Start with a tryptophan. It sits in a loop on 60S ribosomal protein L22-like 1, our target, and large, flat, greasy side chains like this one give a binder plenty to cover. Around it lies a mixed neighborhood: acidic residues, a tyrosine on a strand, a few small loop residues.

The target, from Amniota: MAPQKDRKSKKSTWKFCLDLTHPVEDGILDSGNFEQFLKEKVKVNGKTGNLGNTVHIERLKNKITVTSEKQFSKRYLKYLTKKYLKKNNLRDWLRVVASDKETYELRYFQISQDEEGSESEE

The binder we begin with, a 64-residue minibinder: QEESEERRERLRRLIRRLMRRLLRFIRRAAEEGLEDSEEFRQSLATGFRIILRLIRQLEEAENQ

Structure prediction before any mutation:
């Protein structure tokens, strides 16, 4: 009875994506700077700067992907993203929107729809 | 070519939306006496910078 499993027979891997396409293409967000912020701020075992082989943060084009071998919540990623926006004075101009179950997107505040003309009062 | 036109249209719409939001921020600050709040001033300055950058990009896109 050798309980010889491959290294991680019941792997739990958490993977989330930040889609930064519009603000990066518009030149108002530096995706490399944001990637570095995440690398510095993500806590592993209660400590920042401790990613090791547990959390991998990769930037490809206008998206940042966070992959974790330890429990990592989508809400934690949202929190860190809002913190970055606050630090860069972007909180009033960009929203963090859940575009699907594994992805947050940065969108400009949706003031009105151009079609139909359904606009918020102001 | 069509992507370029699509981008120009998106920029025009976005500039209008952000201008409306900026004007609303200015109006609210005037109504509430918040012009000296550092957080408001920094956010407003960022809004101006974003709009000006988008306008510059639109002008470049129109000139190719």
């Amino acid at each position: 009875m050798a309980p010889q499993k491959d290294r991680k027979s019941k792997k739990s891997t958490w993977k989330f994506c930040l889609d930064l396409t519009h603000p990066v293409e518009d030149g108002i967000l530096d995706s490399g700077n944001f990637e570095q912020f995440l690398k510095e701020k993500v806590k592993v075992n209660g400590k920042t700067g401790n990613l090791g082989n547990t959390v991998h943060i990769e930037r490809l084009k206008n998206k940042i992907t966070v992959t974790s071998e330890k429990q990592f919540s989508k809400r934690y990623l949202k929190y860190l993203t809002k913190k970055y926006l606050k630090k860069n004075n972007l909180r009033d101009w960009l929203r963090v929107v859940a575009s699907d179950k594994e992805t947050y997107e940065l969108r400009y505040f949706q003031i009105s729809q151009d079609e139909e003309g359904s606009e918020s009062e102001e | 070519q069509e992507e370029s036109e699509e981008r120009r249209e998106r920029l025009r719409r976005l500039i209008r939306r952000l201008m409306r939001r900026l004007l609303r921020f200015i109006r609210r600050a005037a109504e509430e006496g918040l012009e000296d709040s550092e957080e408001f001033r920094q956010s407003l300055a960022t809004g101006f910078r974003i709009i000006l950058r988008l306008i510059r990009q639109l002008e470049e896109a129109e000139n190719q």

The tryptophan is W93. In the starting design two binder helices lie across the site. L22, R21 and I50 rest against W93, S43 hydrogen-bonds to it, and L14 and L18 cover the target's Y108. Structures and verdicts alike come from computation; no experiment stands behind any of them. Each round tests one or more swaps on the current lead, so try to guess before reading on.

If we introduce L14V, should we expect the binder to improve? L14, on helix 1, lies against the target's Y108. Yes, a plain improvement is predicted, and V14 enters the current lead. V14 still covers Y108, while elsewhere the binder's R7 now pairs with D26, R21 pairs with D92, and L54 reaches Y108. Perhaps the smaller side chain lets its neighbors settle better.

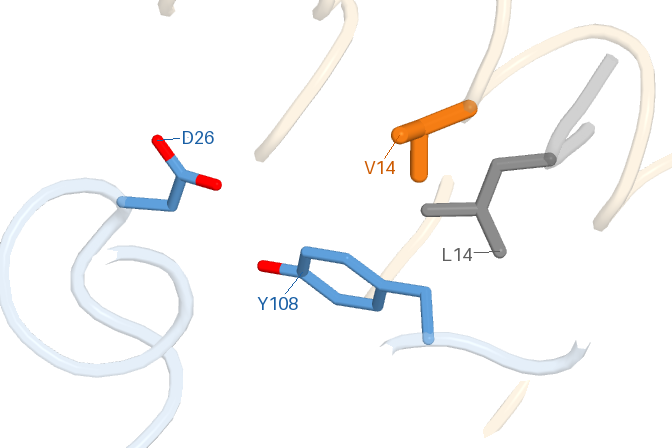
L14V beside the target's D26 and Y108, with the old side chain gray, the new one orange and the target's residues blue. Each close-up shows one of several predicted models, with close polar atoms joined by dashes; the text follows the consensus of the predictions, so the two can differ.

Please excuse the basic question, but what does R10H/T46R do to affinity for the target? R10, on helix 1, rests on H22 and forms a salt bridge with D26; T46, on helix 2, sits against N89. The pair reduces it sharply, by prediction, so the lead stays put. The model can't settle on a placement for this variant, so there are no new contacts to read. One likely factor is that histidine, mostly uncharged at neutral pH, is a poor stand-in for arginine beside an acid.

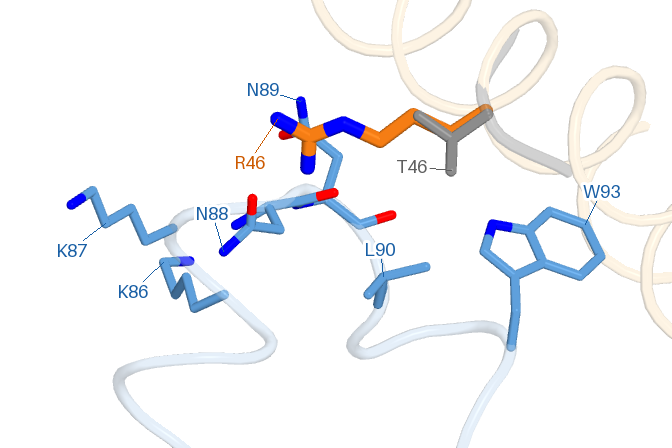
T46R laid onto the earlier design's pose, near the target's K86, K87, N88, N89, L90 and W93.

Choose one label for R7E: beneficial, detrimental or neutral. R7, near the start of helix 1, forms salt bridges with the target's E25 and D26. Detrimental, by a plain margin in the predictions, and the swap is dropped. E7 now puts a negative charge close to D26, and L54 loses Y108, although T46 gains W93. Since this swap came alone, like charges repelling are the probable cause.

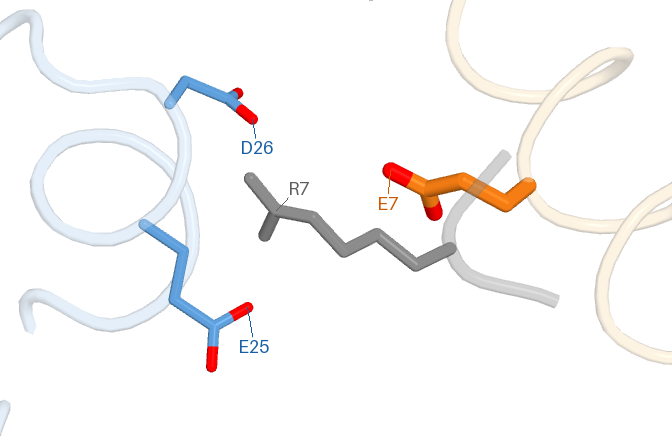
R7E facing the target's E25 and D26.

If we introduce R49W/Q57A, should the binder improve? Both sit on helix 2. R49 has no lasting contact with the target, while Q57 lies against D26. Yes, a plain improvement is expected, and both swaps join the current lead. W49 now covers I28, A57 touches nothing steadily, and R21 picks up a salt bridge with E115, while E39 loses one with K86. A large aromatic ring over a greasy isoleucine probably helps, though the two swaps were not tested apart.

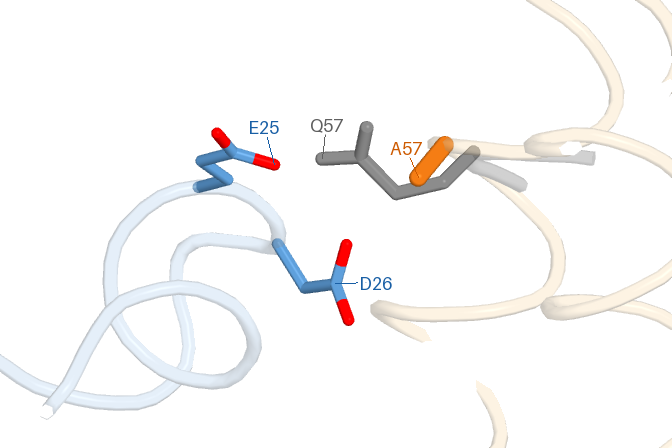
Q57A near the target's E25 and D26.

What, if the question isn't too basic, does R20K/L22F/E39D/G47R do to affinity? L22 rests on W93. The other three only graze the target: R20 at I111, E39 at K86, G47 at W93. The set reduces it severely, according to the model, and the lead is unchanged. No trustworthy placement comes back, so the contacts can't say which swap hurts. One suspect is G47R, which puts a long, charged side chain where there was none.

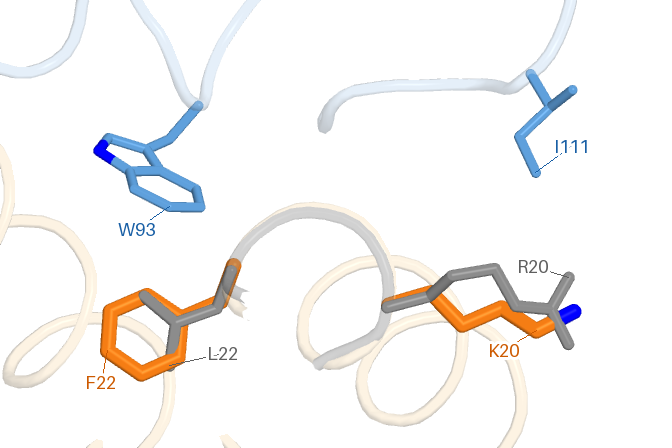
R20K and L22F laid onto the earlier design's pose, near the target's W93 and I111.

One label, please, for R17Y/R21E/S43T/L54I. On helix 1, R17 hydrogen-bonds to the backbone of F109 and touches Q110, while R21 bonds to the backbone of D92, lies on W93 and F109, and pairs with E115. On helix 2, S43 hydrogen-bonds with D92 and W93, and L54 covers D26, I28 and Y108. Detrimental, and heavily so in the predictions; nothing is kept. Y17 reaches Y108, F109 and I111, and T43 holds most of the old bonding, but I54 loses I28 and E21 merely skims W93. Reversing the charge at 21, close to acidic D92 and E115, is a likely contributor.

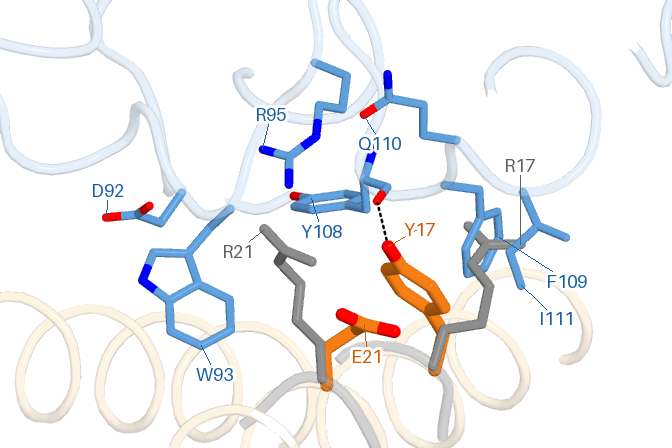
R17Y and R21E near the target's D92, W93, R95, Y108, F109, Q110 and I111.

Should we expect a better binder from M19Q/A30R/R41I/E59A? None of the four old residues has a steady contact with the target. No, no meaningful change is expected, and the lead stays as it was. The new side chains don't touch the target either. R17 loses its bond to F109, and R21 and R24 lose their salt bridges with E115, apparently at little predicted cost. Swaps this far from the interface plausibly matter little.

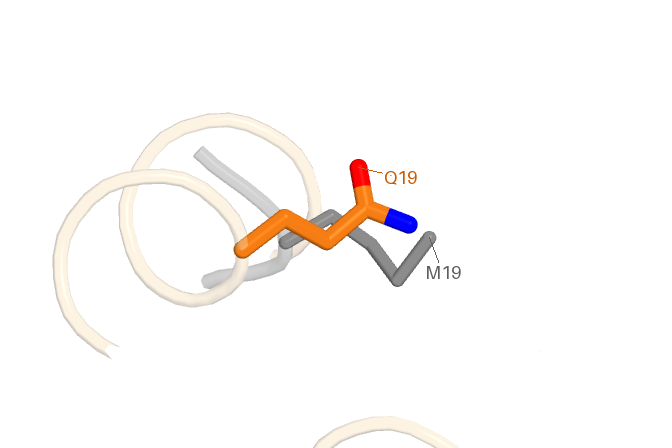
M19Q, with no target residue close enough to be drawn.

And what does R27F/L54W do to affinity? R27 has no steady partner on the target; L54 lies over D26, I28 and Y108. It lowers it greatly, in the model's view, and the lead holds. Again the placement is too uncertain to read. Tryptophan is much bulkier than leucine and may not fit a spot already in close contact, but R27F could share the blame.

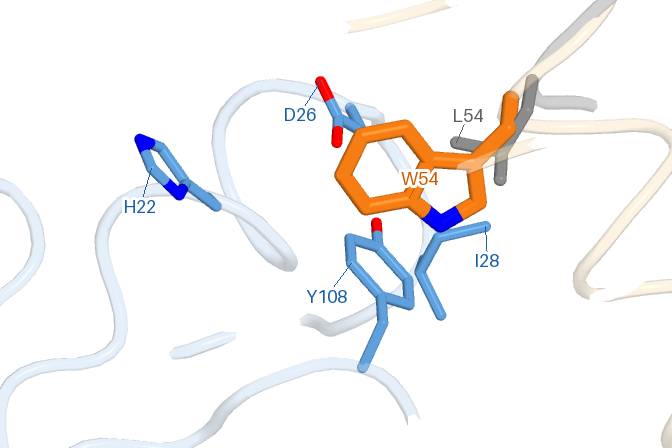
L54W laid onto the earlier design's pose, near the target's H22, D26, I28 and Y108.

Beneficial, detrimental or neutral: R7L/R10L/F25L/R53K? R7 pairs with E25 and D26, R10 pairs with D26 and rests on H22, F25 lies on D92, and R53 lies on I28. Detrimental, with a large predicted drop, so the lead is kept. L7 and L10 touch nothing steadily, L25 shifts to W93, and K53 moves to D26. Replacing two arginines with uncharged leucines leaves the acids E25 and D26 poorly answered, which probably weighs most.

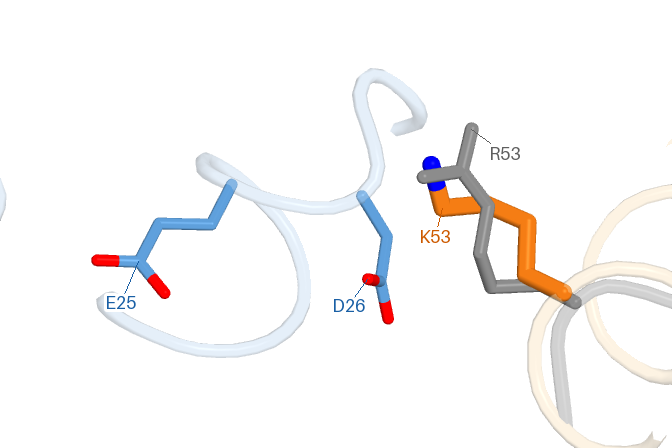
R53K near the target's E25 and D26, with the old binder laid onto the new pose.

If we introduce R10Y/Q42T/S43R/I50F, is improvement likely? R10 has its H22 and D26 contacts, Q42 brushes N89, S43 hydrogen-bonds with D92 and W93, and I50 covers I28, L90 and W93. No, a steep decline is expected, and the lead doesn't move. Yet Y10 touches H22 and Y108, R43 pairs with D92, and F50 reaches further, to L94 and Y108. T42 touches nothing steadily. More contact did not mean a better prediction; the lost charge pairing between R10 and D26 may be part of the reason.

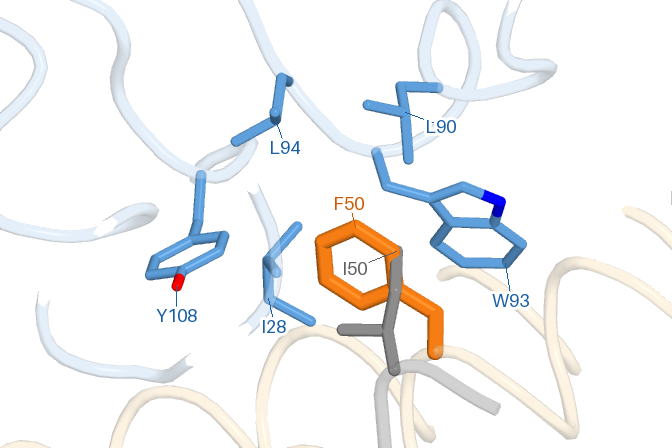
I50F near the target's I28, L90, W93, L94 and Y108.

Now, what does R17A/R20I/I55Q/R56Q do to affinity? R17 bonds to the backbone of F109 and touches Q110, R20 grazes I111, and I55 and R56 have no steady contact. It raises it, plainly, by prediction, and all four swaps enter the current lead. A17 and I20 both rest on I111, E39 regains its salt bridge with K86, and T46 adds W93, while R21 lets go of E115. Small, greasy side chains probably suit I111 better than arginines do, though I55Q and R56Q can't be ruled out as helpers.

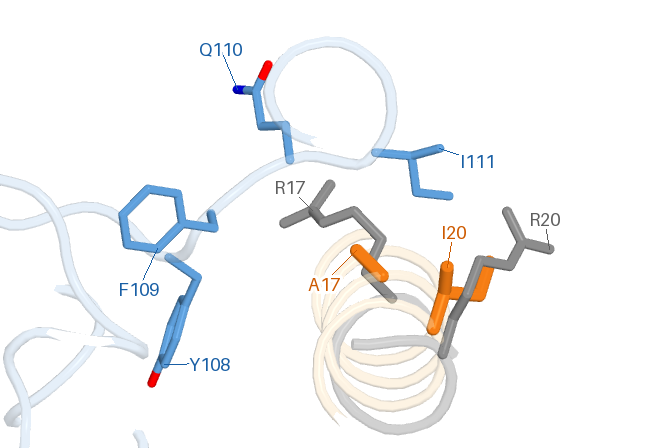
R17A and R20I near the target's Y108, F109, Q110 and I111.

Pick a label for V14M/R24K/E39F/G47F. V14 lies on Y108, R24 pairs with E115, E39 pairs with K86, and G47 just brushes W93. Detrimental, very much so in the predictions, and the lead stands. The model finds no dependable placement, so the cause can't be traced. E39F does remove the negative charge that answered K86, which can hardly help.

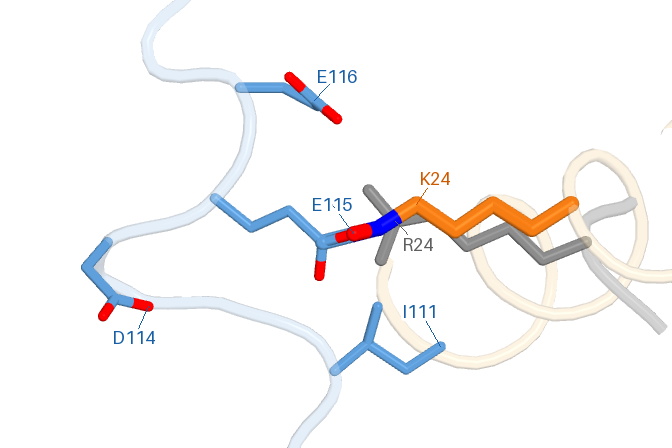
R24K near the target's I111, D114, E115 and E116.

Would R10Q/E39R make a better binder? R10 rests on H22 and pairs with D26; E39 pairs with K86. No, a large decline is expected, and neither swap is kept. Q10 hydrogen-bonds to H22 but has no charge for D26, R39 finds no steady contact, and R53 loses G27. Giving up two salt bridges at once is the likely reason.

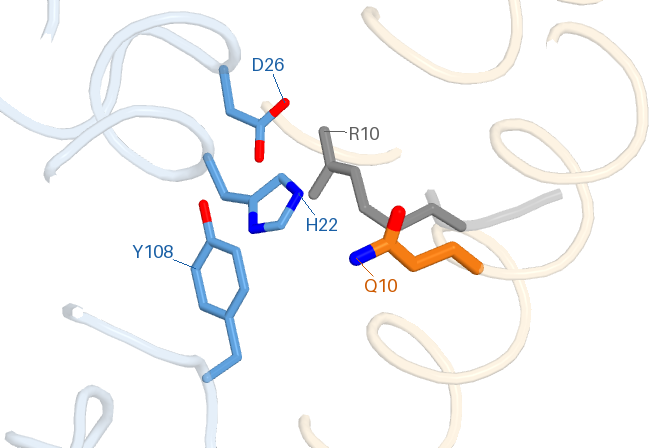
R10Q near the target's H22, D26 and Y108.

Forgive another simple one: what does V14I/L18E do to affinity? Both old residues lie against Y108. It reduces it, plainly though not drastically, by prediction, and the lead remains. I14 and E18 still touch Y108, so the contacts alone don't explain the loss. A charged glutamate is probably a poor match for an aromatic ring that leucine covered.

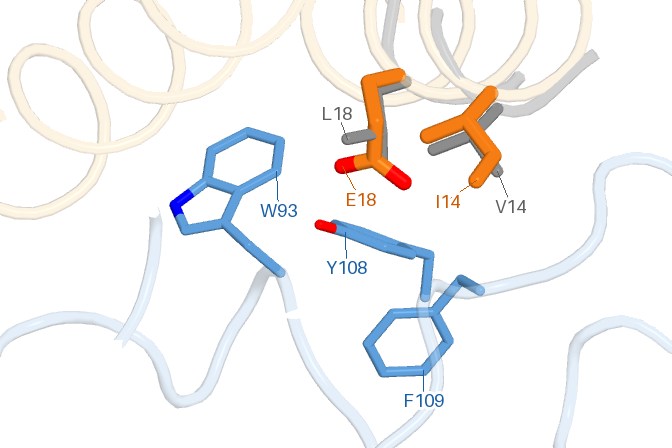
L18E and V14I near the target's W93, Y108 and F109.

Which label fits R7S/V14K? R7 bonds to the backbone of E25 and pairs with D26; V14 covers Y108. Detrimental, with a large predicted loss, and the lead is untouched. K14 does pair with D26 while still touching Y108, but S7 reaches nothing steadily, R10 loses both H22 and D26, and L54 loses Y108. One new charge pair probably can't repay the two lost from R7 and R10.

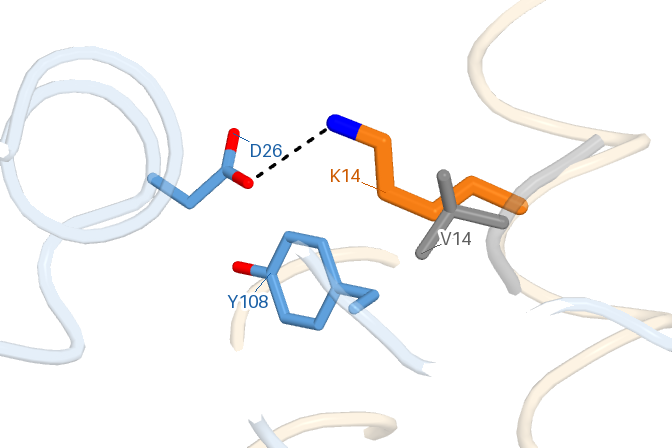
V14K near the target's D26 and Y108.

Last, should R10K/F25Y/E39Q/Q42N help? R10 has H22 and D26, F25 covers D92 and W93, E39 pairs with K86, and Q42 skims N89. No, a steep decline is expected, and none of the four is kept. Y25 gains a hydrogen bond to D92 and N42 still skims N89, but K10 keeps only H22 and Q39 loses K86. Losing the charge pairs to D26 and K86 likely outweighs that gain.

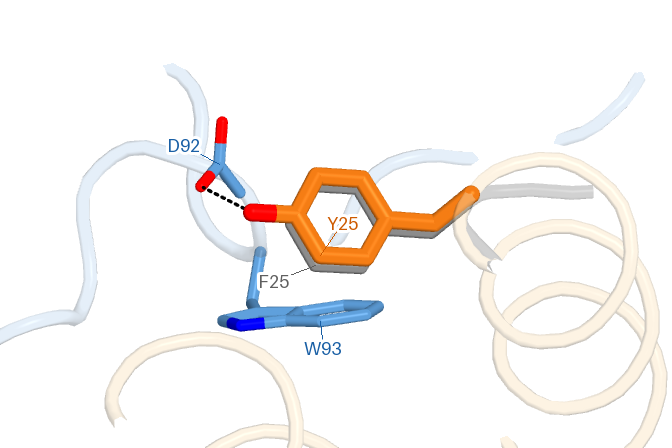
F25Y near the target's D92 and W93.

The lead after round eleven is therefore the overall best, predicted to be far better than the start. It carries L14V, R17A, R20I, R49W, I55Q, R56Q and Q57A: QEESEERRERLRRVIRALMIRLLRFIRRAAEEGLEDSEEFRQSLATGFWIILRLQQALEEAENQ

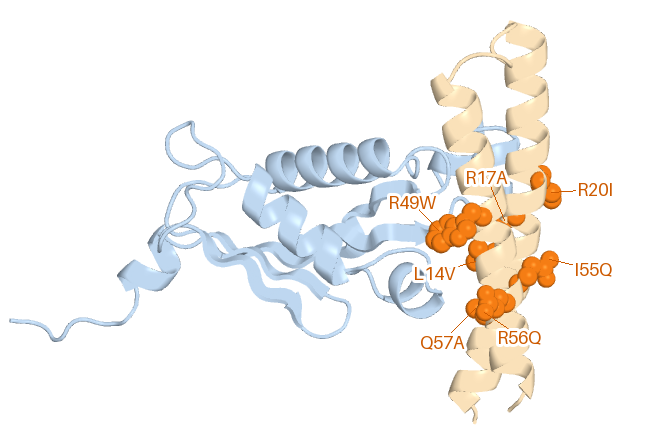
The whole final complex, target pale blue and binder pale orange, with the side chains that differ from the start as orange spheres.

So what does this target want? The predictions favor arginine at binder positions 7 and 10, facing E25, D26 and H22. R7E failed alone; every other replacement there failed in company, and even lysine at 10 lost D26. They favor a small valine at 14 and leucine at 18 against Y108, and small or greasy side chains at 17 and 20 by I111. On helix 2, W49 covers I28, I50 and L54 supply modest greasy contacts, S43 bonds with D92 and W93, and glutamate at 39 answers K86. R21, F25 and L22 complete the cover around D92 and W93.

What to avoid: negative charge near E25 and D26, loss of the charge at 39, and bulk at 47 or 54, though these last cautions rest on grouped swaps. And don't chase contacts for their own sake: F50 gained several, in a variant predicted to be far worse.